Researcher: The target is a DUF2604 domain-containing protein from Alphaproteobacteria, possibly just one domain of it. Its site is a helical surface with neighbouring loops and strand residues, and the binder is a nanobody.

Target sequence: MSDKSNHKKGDDHGDGGDKKVDLTLVVSSTEVTVKAKLEDTLLEVAEIALKKSENLGRPVADWVLRKEDGEELDLSRTVASYGFNDGDLLSLALKAGVAG

Starting nanobody: QVQLQESGGGLVQAGGSLRLSCAASGSLDNIFFEGWYRQAPGKQRELVAAIGFRGSTFYANSVKGRFTISRDNAANTVYLQMNSLKPEDTAVYYCNVKELLEDDSLSSYWGQGTQVTVSS

A model of the two together, with the target as the first chain:
């Protein structure tokens, strides 16, 4: 949240790596927060969420990440490409038939 | 301080193969991700392939079955083998390594990129 006119600007730094969004992920029944850089992909978001919720037994490829409206998200895309806001809620659930 | 150097890019005909290498200098204590991203002109950067936490691999749908990521621990190098290349694979390819920090956020290291151009 910018609250001042003096944004950080690194003279020799890249400017795309500083911006973050807080995403809330419901991993099966466990809610976790991921502080994601806009340049991170949804793969990274999902992996952090799986680690934080201790869902360590299956590879990320067995899971589906969705927005509240049910839209399935592409893990290869960046956080920036979806335009999330702080506190946006996502779900991460095992693909049908995998949980067996 | 870690530095990443990509190599192996170039011009290739459709159907051809290239192997990208990403050599790391320095050391990282808590590697969480190693991966390859690509960015075509006017497009957003996208993940191509990654080796994630605990060593599992991930591939974008557009490259699955054609590209293979691997790691040589002795050489501290990550490879991307690209087979059956298509013109839509044309992009600058970037190596990326992410370190997991104590607050569970990620700190990134990026290479400078290597151009891959696939002609029809």
């Amino acid at each position: 949240m910018s609250d001042k006119s003096n944004h950080k600007k690194g003279d020799d730094h890249g400017d795309g790596g500083d911006k973050k969004v807080d995403l809330t992920l419901v991993v099966s029944s466990t809610e976790v927060t991921v502080k994601a850089k806009l340049e991170d992909t949804l793969l990274e978001v999902a992996e952090i969420a799986l680690k934080k919720s201790e869902n360590l037994g299956r590879p990320v490829a067995d899971w589906v990440l969705r927005k509240e409206d049910g839209e399935e998200l592409d893990l290869s895309r960046t956080v920036a490409s979806y335009g999330f806001n702080d506190g946006d809620l996502l779900s991460l659930a095992l693909k049908a038939g995998v949980a067996g | 301080q870690v530095q990443l150097q990509e190599s192996g890019g170039g011009l290739v005909q459709a159907g051809g193969s290239l192997r990208l290498s990403c050599a790391a200098s320095g050391s990282l204590d808590n590697i969480f991700f190693e991966g390859w991203y690509r960015q075509a002109p006017g497009k957003q950067r996208e993940l191509v392939a990654a080796i994630g936490f605990r060593g599992s691999t991930f591939y974008a749908n557009s490259v699955k079955g054609r590209f293979t990521i691997s790691r040589d621990n002795a050489a501290n190098t990550v490879y991307l083998q690209m087979n059956s290349l298509k013109p839509e694979d044309t992009a600058v390819y970037y190596c990326n390594v992410k370190e997991l920090l104590e607050d569970d956020s990620l700190s990134s290291y990026w290479g400078q990129g290597t151009q891959v151009t696939v002609s029809s």

Modeller: Every structure and every effect on binding we discuss is computed, with none measured. Numbering runs sequentially along each chain and follows no antibody scheme. Each round is compared with the best design so far, the reference.

Researcher: The first mutation is F32I in CDR1, where the phenylalanine rests against target E47, I48 and K51. What happens?

Modeller: It underperforms in silico, so F32 stays. No reliable pose emerges, but isoleucine may lack the reach and flat face to cover target I48 and the carbon stems of its charged neighbours.

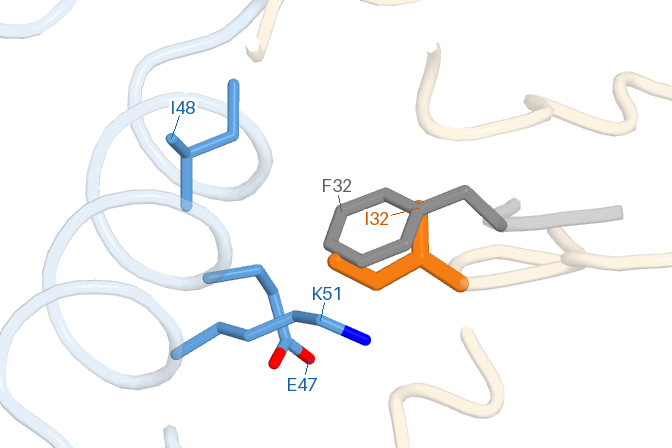
F32I beside target E47, I48 and K51, with the old side chain gray, the new one orange and target residues blue. Dashes in these pictures mark polar contacts in a single prediction; the text counts only contacts that most of the models share.

Researcher: Binder K98, in CDR3, lies against target E44 and forms a salt bridge with it. What about K98Y?

Modeller: That is expected to be a weaker binder, and the lysine is kept. The complex cannot be placed with confidence. Tyrosine is neutral, so losing the charge pair is a likely cause.

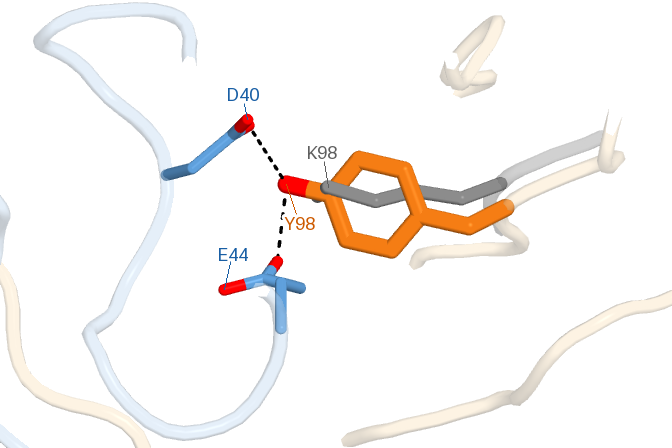
K98Y with target D40 and E44.

Researcher: F33W enlarges a CDR1 ring that contacts target L43, E44 and E47. How does it fare?

Modeller: The variant underperforms in silico and is dropped. Its pose is too uncertain to read contacts from, though the double ring may be too bulky against this helix.

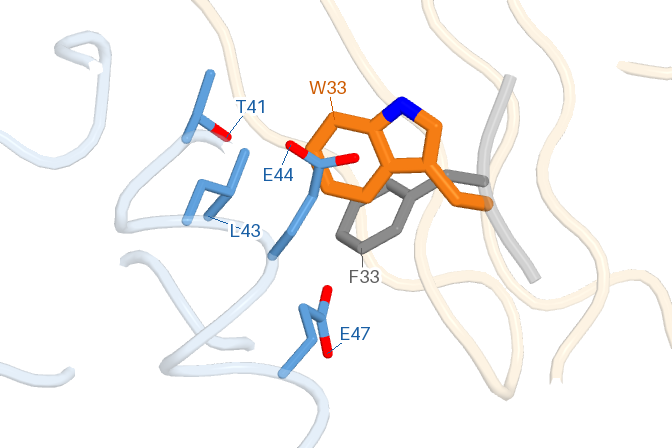
F33W with target T41, L43, E44 and E47.

Researcher: And N96F, at a CDR3 position with no consistent target contact?

Modeller: It performs about the same in silico, so N96 remains. The phenylalanine finds no lasting partner either. Elsewhere, binder F53 meets target L56, binder S56 meets target P59, and binder K98 pairs with target D40, while binder L47 leaves target T41. These shifts bring no clear net benefit.

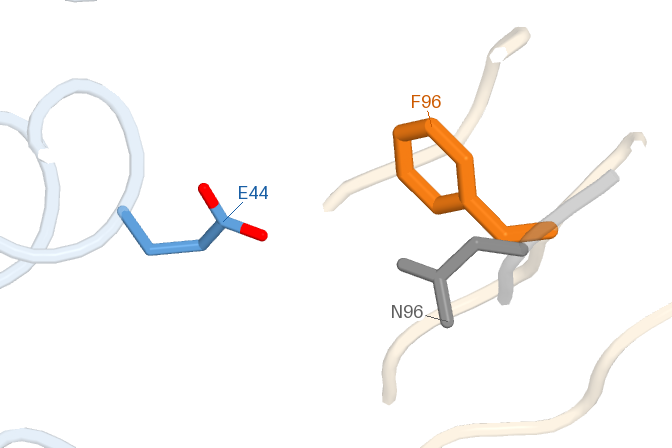
N96F with target E44.

Researcher: In CDR2, S56 only grazes target E47 and P59. What does S56D do?

Modeller: This one is expected to be a stronger binder and becomes the reference. The aspartate sits against target P59 and hydrogen bonds to the backbone of target V60, although it lies near the like charge of target E47. Binder R54 gains a salt bridge to that glutamate, and binder F53 now contacts target E47 and L56. Plausibly the backbone bond anchors the loop while the arginine offsets the repulsion.

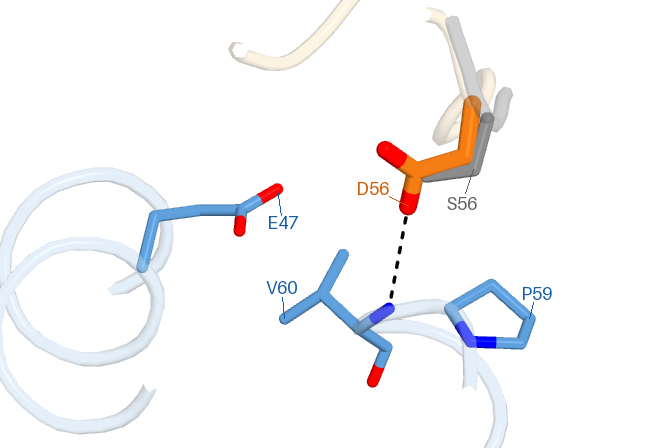
S56D with target E47, P59 and V60.

Researcher: So F53 in CDR2 now touches target E47, K51 and L56. What comes of F53W?

Modeller: The prediction is essentially level, and the reference stands. Tryptophan keeps contact with target K51 and L56 and hydrogen bonds to E47. Binder D104 reaches target K52, but binder R54 stops leaning on target L56, so gains and losses may cancel.

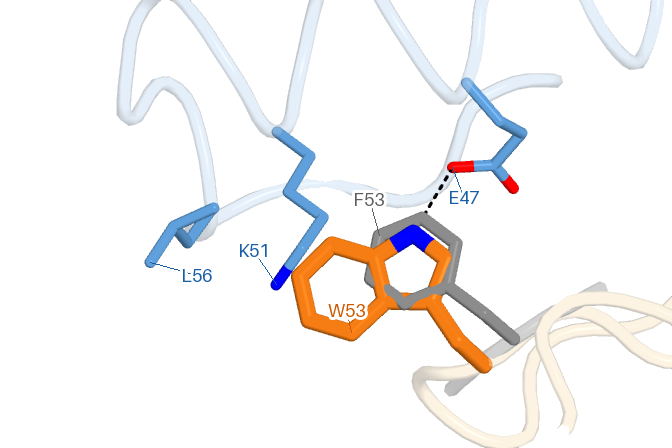
F53W with target E47, K51 and L56.

Researcher: Back in CDR1, F32W changes the ring lying on target E47, I48 and K51. What is the result?

Modeller: A weaker binder is expected, so F32 is retained. Tryptophan only skims target E47 and L56, and binder F53 loses its contacts with target E47 and K51. With isoleucine also unfavorable, this spot seems to suit the size and shape of phenylalanine.

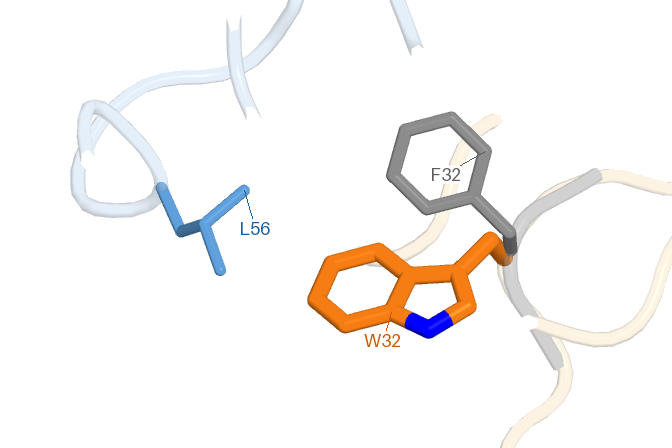
F32W with target L56, the old binder laid onto the new pose.

Researcher: F58 in CDR2 covers target L43, V60, L75 and S76. How does F58L compare?

Modeller: In silico it underperforms the reference and is set aside. There is no dependable pose to inspect. Leucine is still hydrophobic, but probably cannot span this largely nonpolar patch as the ring does.

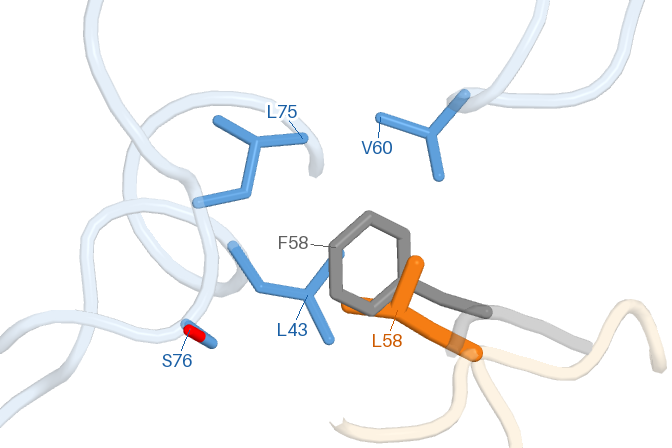
F58L with target L43, V60, L75 and S76.

Researcher: F53Y adds a hydroxyl to the CDR2 ring that meets target E47, K51 and L56. Does it matter?

Modeller: It outperforms the reference in silico and is carried forward with S56D. Of those partners, tyrosine keeps only target K51, so the contacts do not explain the gain. A polar ring tip might simply suit these charged surroundings.

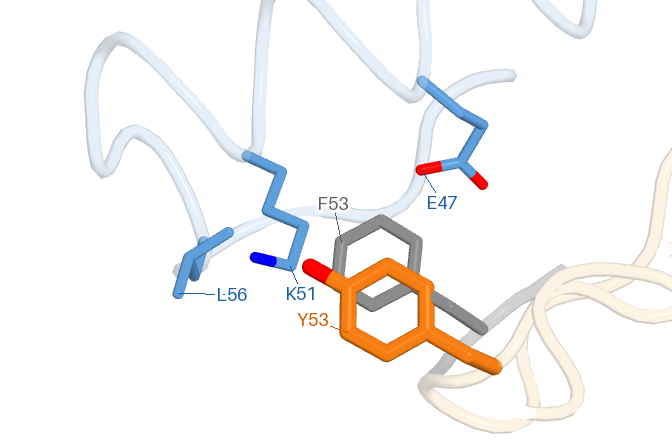
F53Y with target E47, K51 and L56.

Researcher: Next door, binder R54 forms a salt bridge with target E47, hydrogen bonds to the backbone of target L56 and R58, and rests on that leucine. What about R54L?

Modeller: It is expected to be a weaker binder, and the arginine stays. Leucine retains just the nonpolar contact with target L56. The pose shifts, and binder F33 parts from target E47. The arginine's charged, hydrogen-bonding tip appears to tie the target's helix and adjoining loop to CDR2.

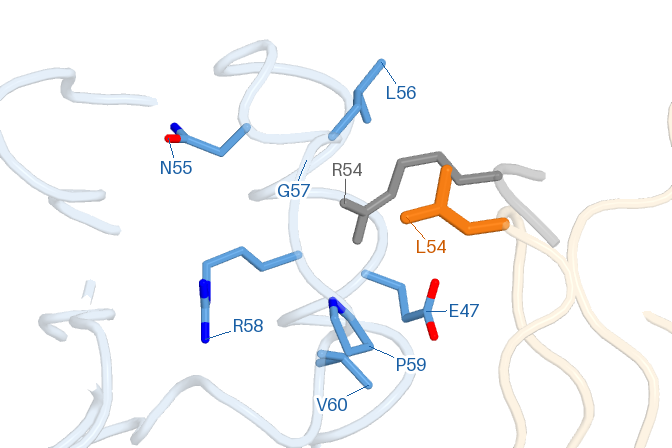
R54L with target E47 and the stretch from N55 to V60.

Researcher: F33I puts a branched side chain in place of the CDR1 ring on target L43, E44 and E47. How does that round go?

Modeller: The variant outperforms in silico by a wide margin and is the new reference. Isoleucine touches target E44 and E47 but not L43, and binder Y37 loses a contact with target T41. Those losses alone cannot explain the gain. Given the tryptophan result, I infer that a compact side chain seats more comfortably against the helix.

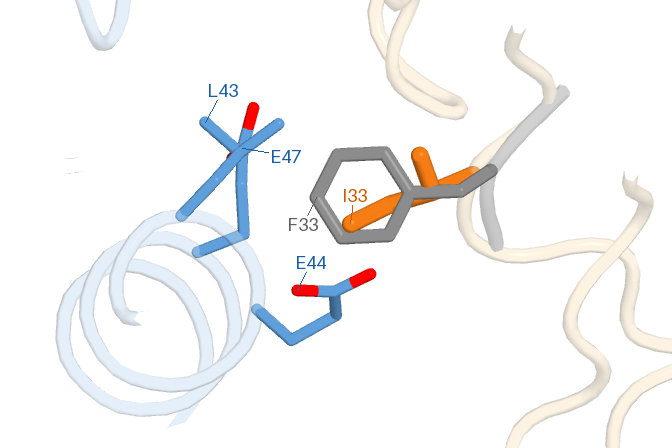
F33I with target L43, E44 and E47.

Researcher: T57 in CDR2 has only glancing contact with target V60 and A61. What does T57R give?

Modeller: It underperforms in silico, leaving the reference unchanged. Arginine merely brushes target A61, and the contacts offer no clear cause.

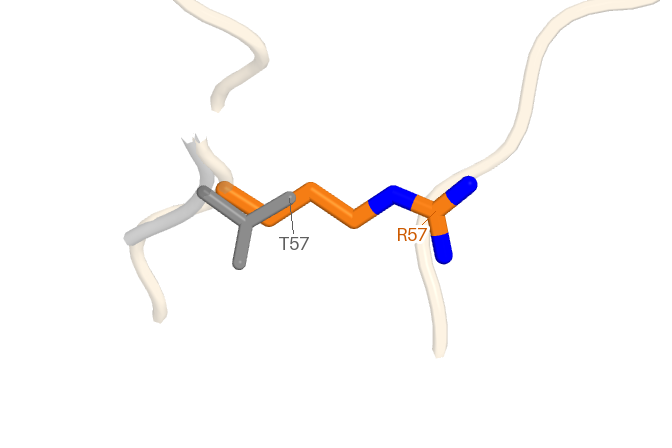
Close-up of the binder mutation T57R.

Researcher: D104G removes a CDR3 side chain that makes a salt bridge with target K52. What follows?

Modeller: Predicted binding hardly moves, and D104 is kept. Glycine lightly touches target K35 and I48, while binder S105 settles against target K35. The salt bridge may be worth little, as is common for exposed ones, or the new contact may compensate.

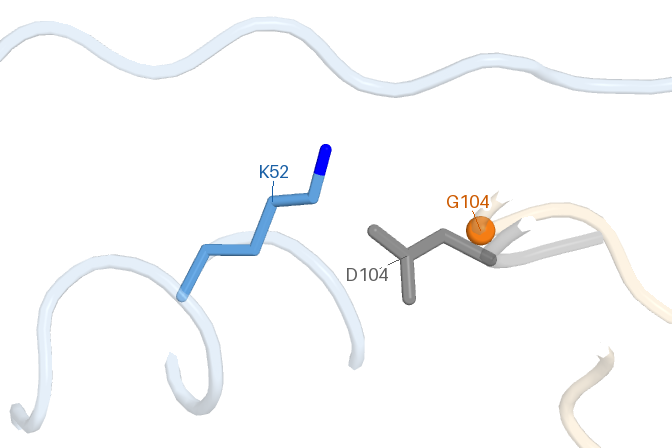
D104G with target K52.

Researcher: And T57Y, at that CDR2 threonine on the fringe of target V60 and A61?

Modeller: Tyrosine there is expected to make a weaker binder and is not adopted. It scarcely reaches target A61, and binder R54 loses its hydrogen bond to the backbone of target L56. Since both larger replacements fall short, the small, branched threonine may support the loop's shape.

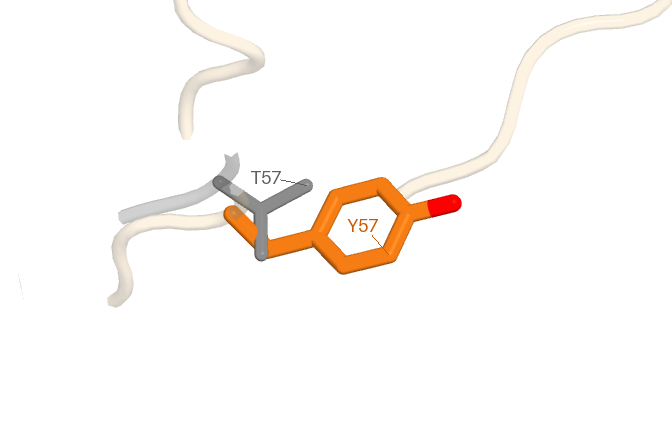
Close-up of the binder mutation T57Y.

Researcher: K98R swaps the CDR3 lysine that lies against target E44 and pairs with its charge. How does it do?

Modeller: The two are on a par in silico, so the reference keeps lysine. Arginine preserves both interactions with target E44 and adds a salt bridge to target D40, and binder Y37 regains target T41. Taken with K98Y, this suggests that positive charge matters here, while an extra acidic partner adds little.

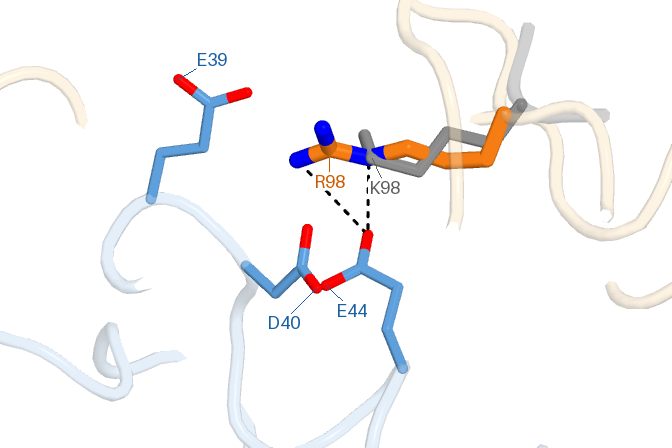
K98R with target E39, D40 and E44.

Researcher: R54L comes up again, now with binder I33 present. The arginine still pairs with target E47, rests on target L56 and bonds to the target backbone at L56 and R58. What happens here?

Modeller: A much weaker binder is expected, and R54 remains. Leucine again only lies against target L56. Binder Y53 also picks up that residue, while binder L47 loses target T41. Both backgrounds point to the arginine's polar bonds as the likely missing ingredient, though the contacts do not show why the cost is greater here.

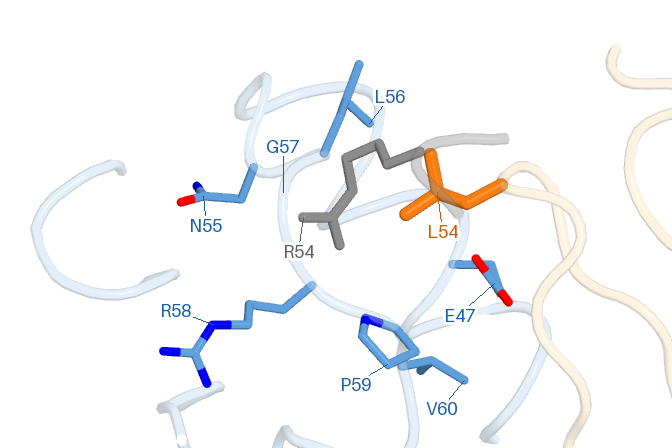
R54L with target E47, L56, R58 and their neighbours.

Researcher: Binder D56 in CDR2 touches target P59, bonds to the backbone of target V60 and sits near the negative charge of target E47. What does D56V do?

Modeller: It underperforms heavily in silico, so aspartate stays. Valine keeps only the contact with target P59. Binder Y37 gains target T41 and binder K98 pairs with target D40, without rescuing it. Neither valine nor the original serine makes the backbone hydrogen bond, which suggests that it outweighs the nearby like charge.

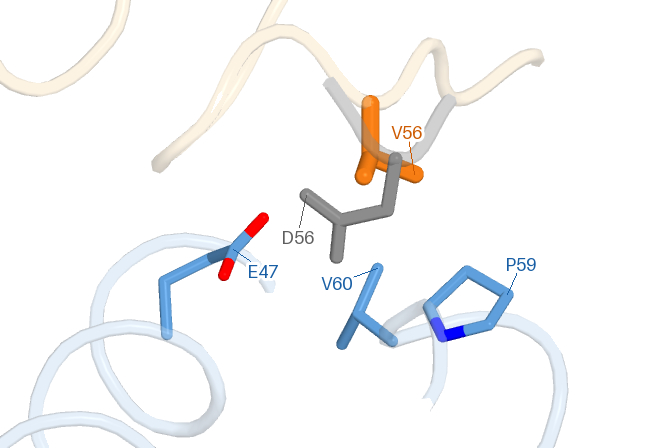
D56V with target E47, P59 and V60.

Researcher: Which design is best overall?

Modeller: The one carrying S56D, F53Y and F33I. It is expected to be a far stronger binder than the start, and its interface is modelled with confidence.

Final sequence: QVQLQESGGGLVQAGGSLRLSCAASGSLDNIFIEGWYRQAPGKQRELVAAIGYRGDTFYANSVKGRFTISRDNAANTVYLQMNSLKPEDTAVYYCNVKELLEDDSLSSYWGQGTQVTVSS

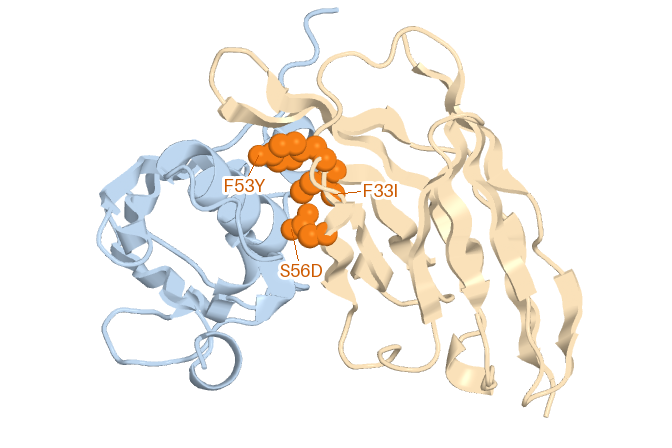
The whole final complex, with the target pale blue, the binder pale orange and side chains that differ from the start as orange spheres.

Researcher: What does this target want from a binder?

Modeller: The predictions favor carefully sized hydrophobic groups: phenylalanine at binder position 32 over target I48, compact isoleucine at 33 against target E44 and E47, and phenylalanine at 58 on target L43, L75 and S76. At binder position 53 they prefer tyrosine, against target K51.

They also favor polar anchors: arginine at binder position 54 for target E47 and the loop backbone, aspartate at 56 for the backbone of target V60, and lysine or arginine at 98 for target E44. Binder Y37, L47, L100 and L106 also line the modelled interface, but no round varies them.

In the binder, the predictions argue against tryptophan at 32 or 33, trading the ring at 32 or 58 for a branched chain, bulk at 57, and neutral, hydrophobic replacements for those anchors. Extra contacts alone are no guarantee of better predicted binding; fit and well-placed polar bonds appear to count for more.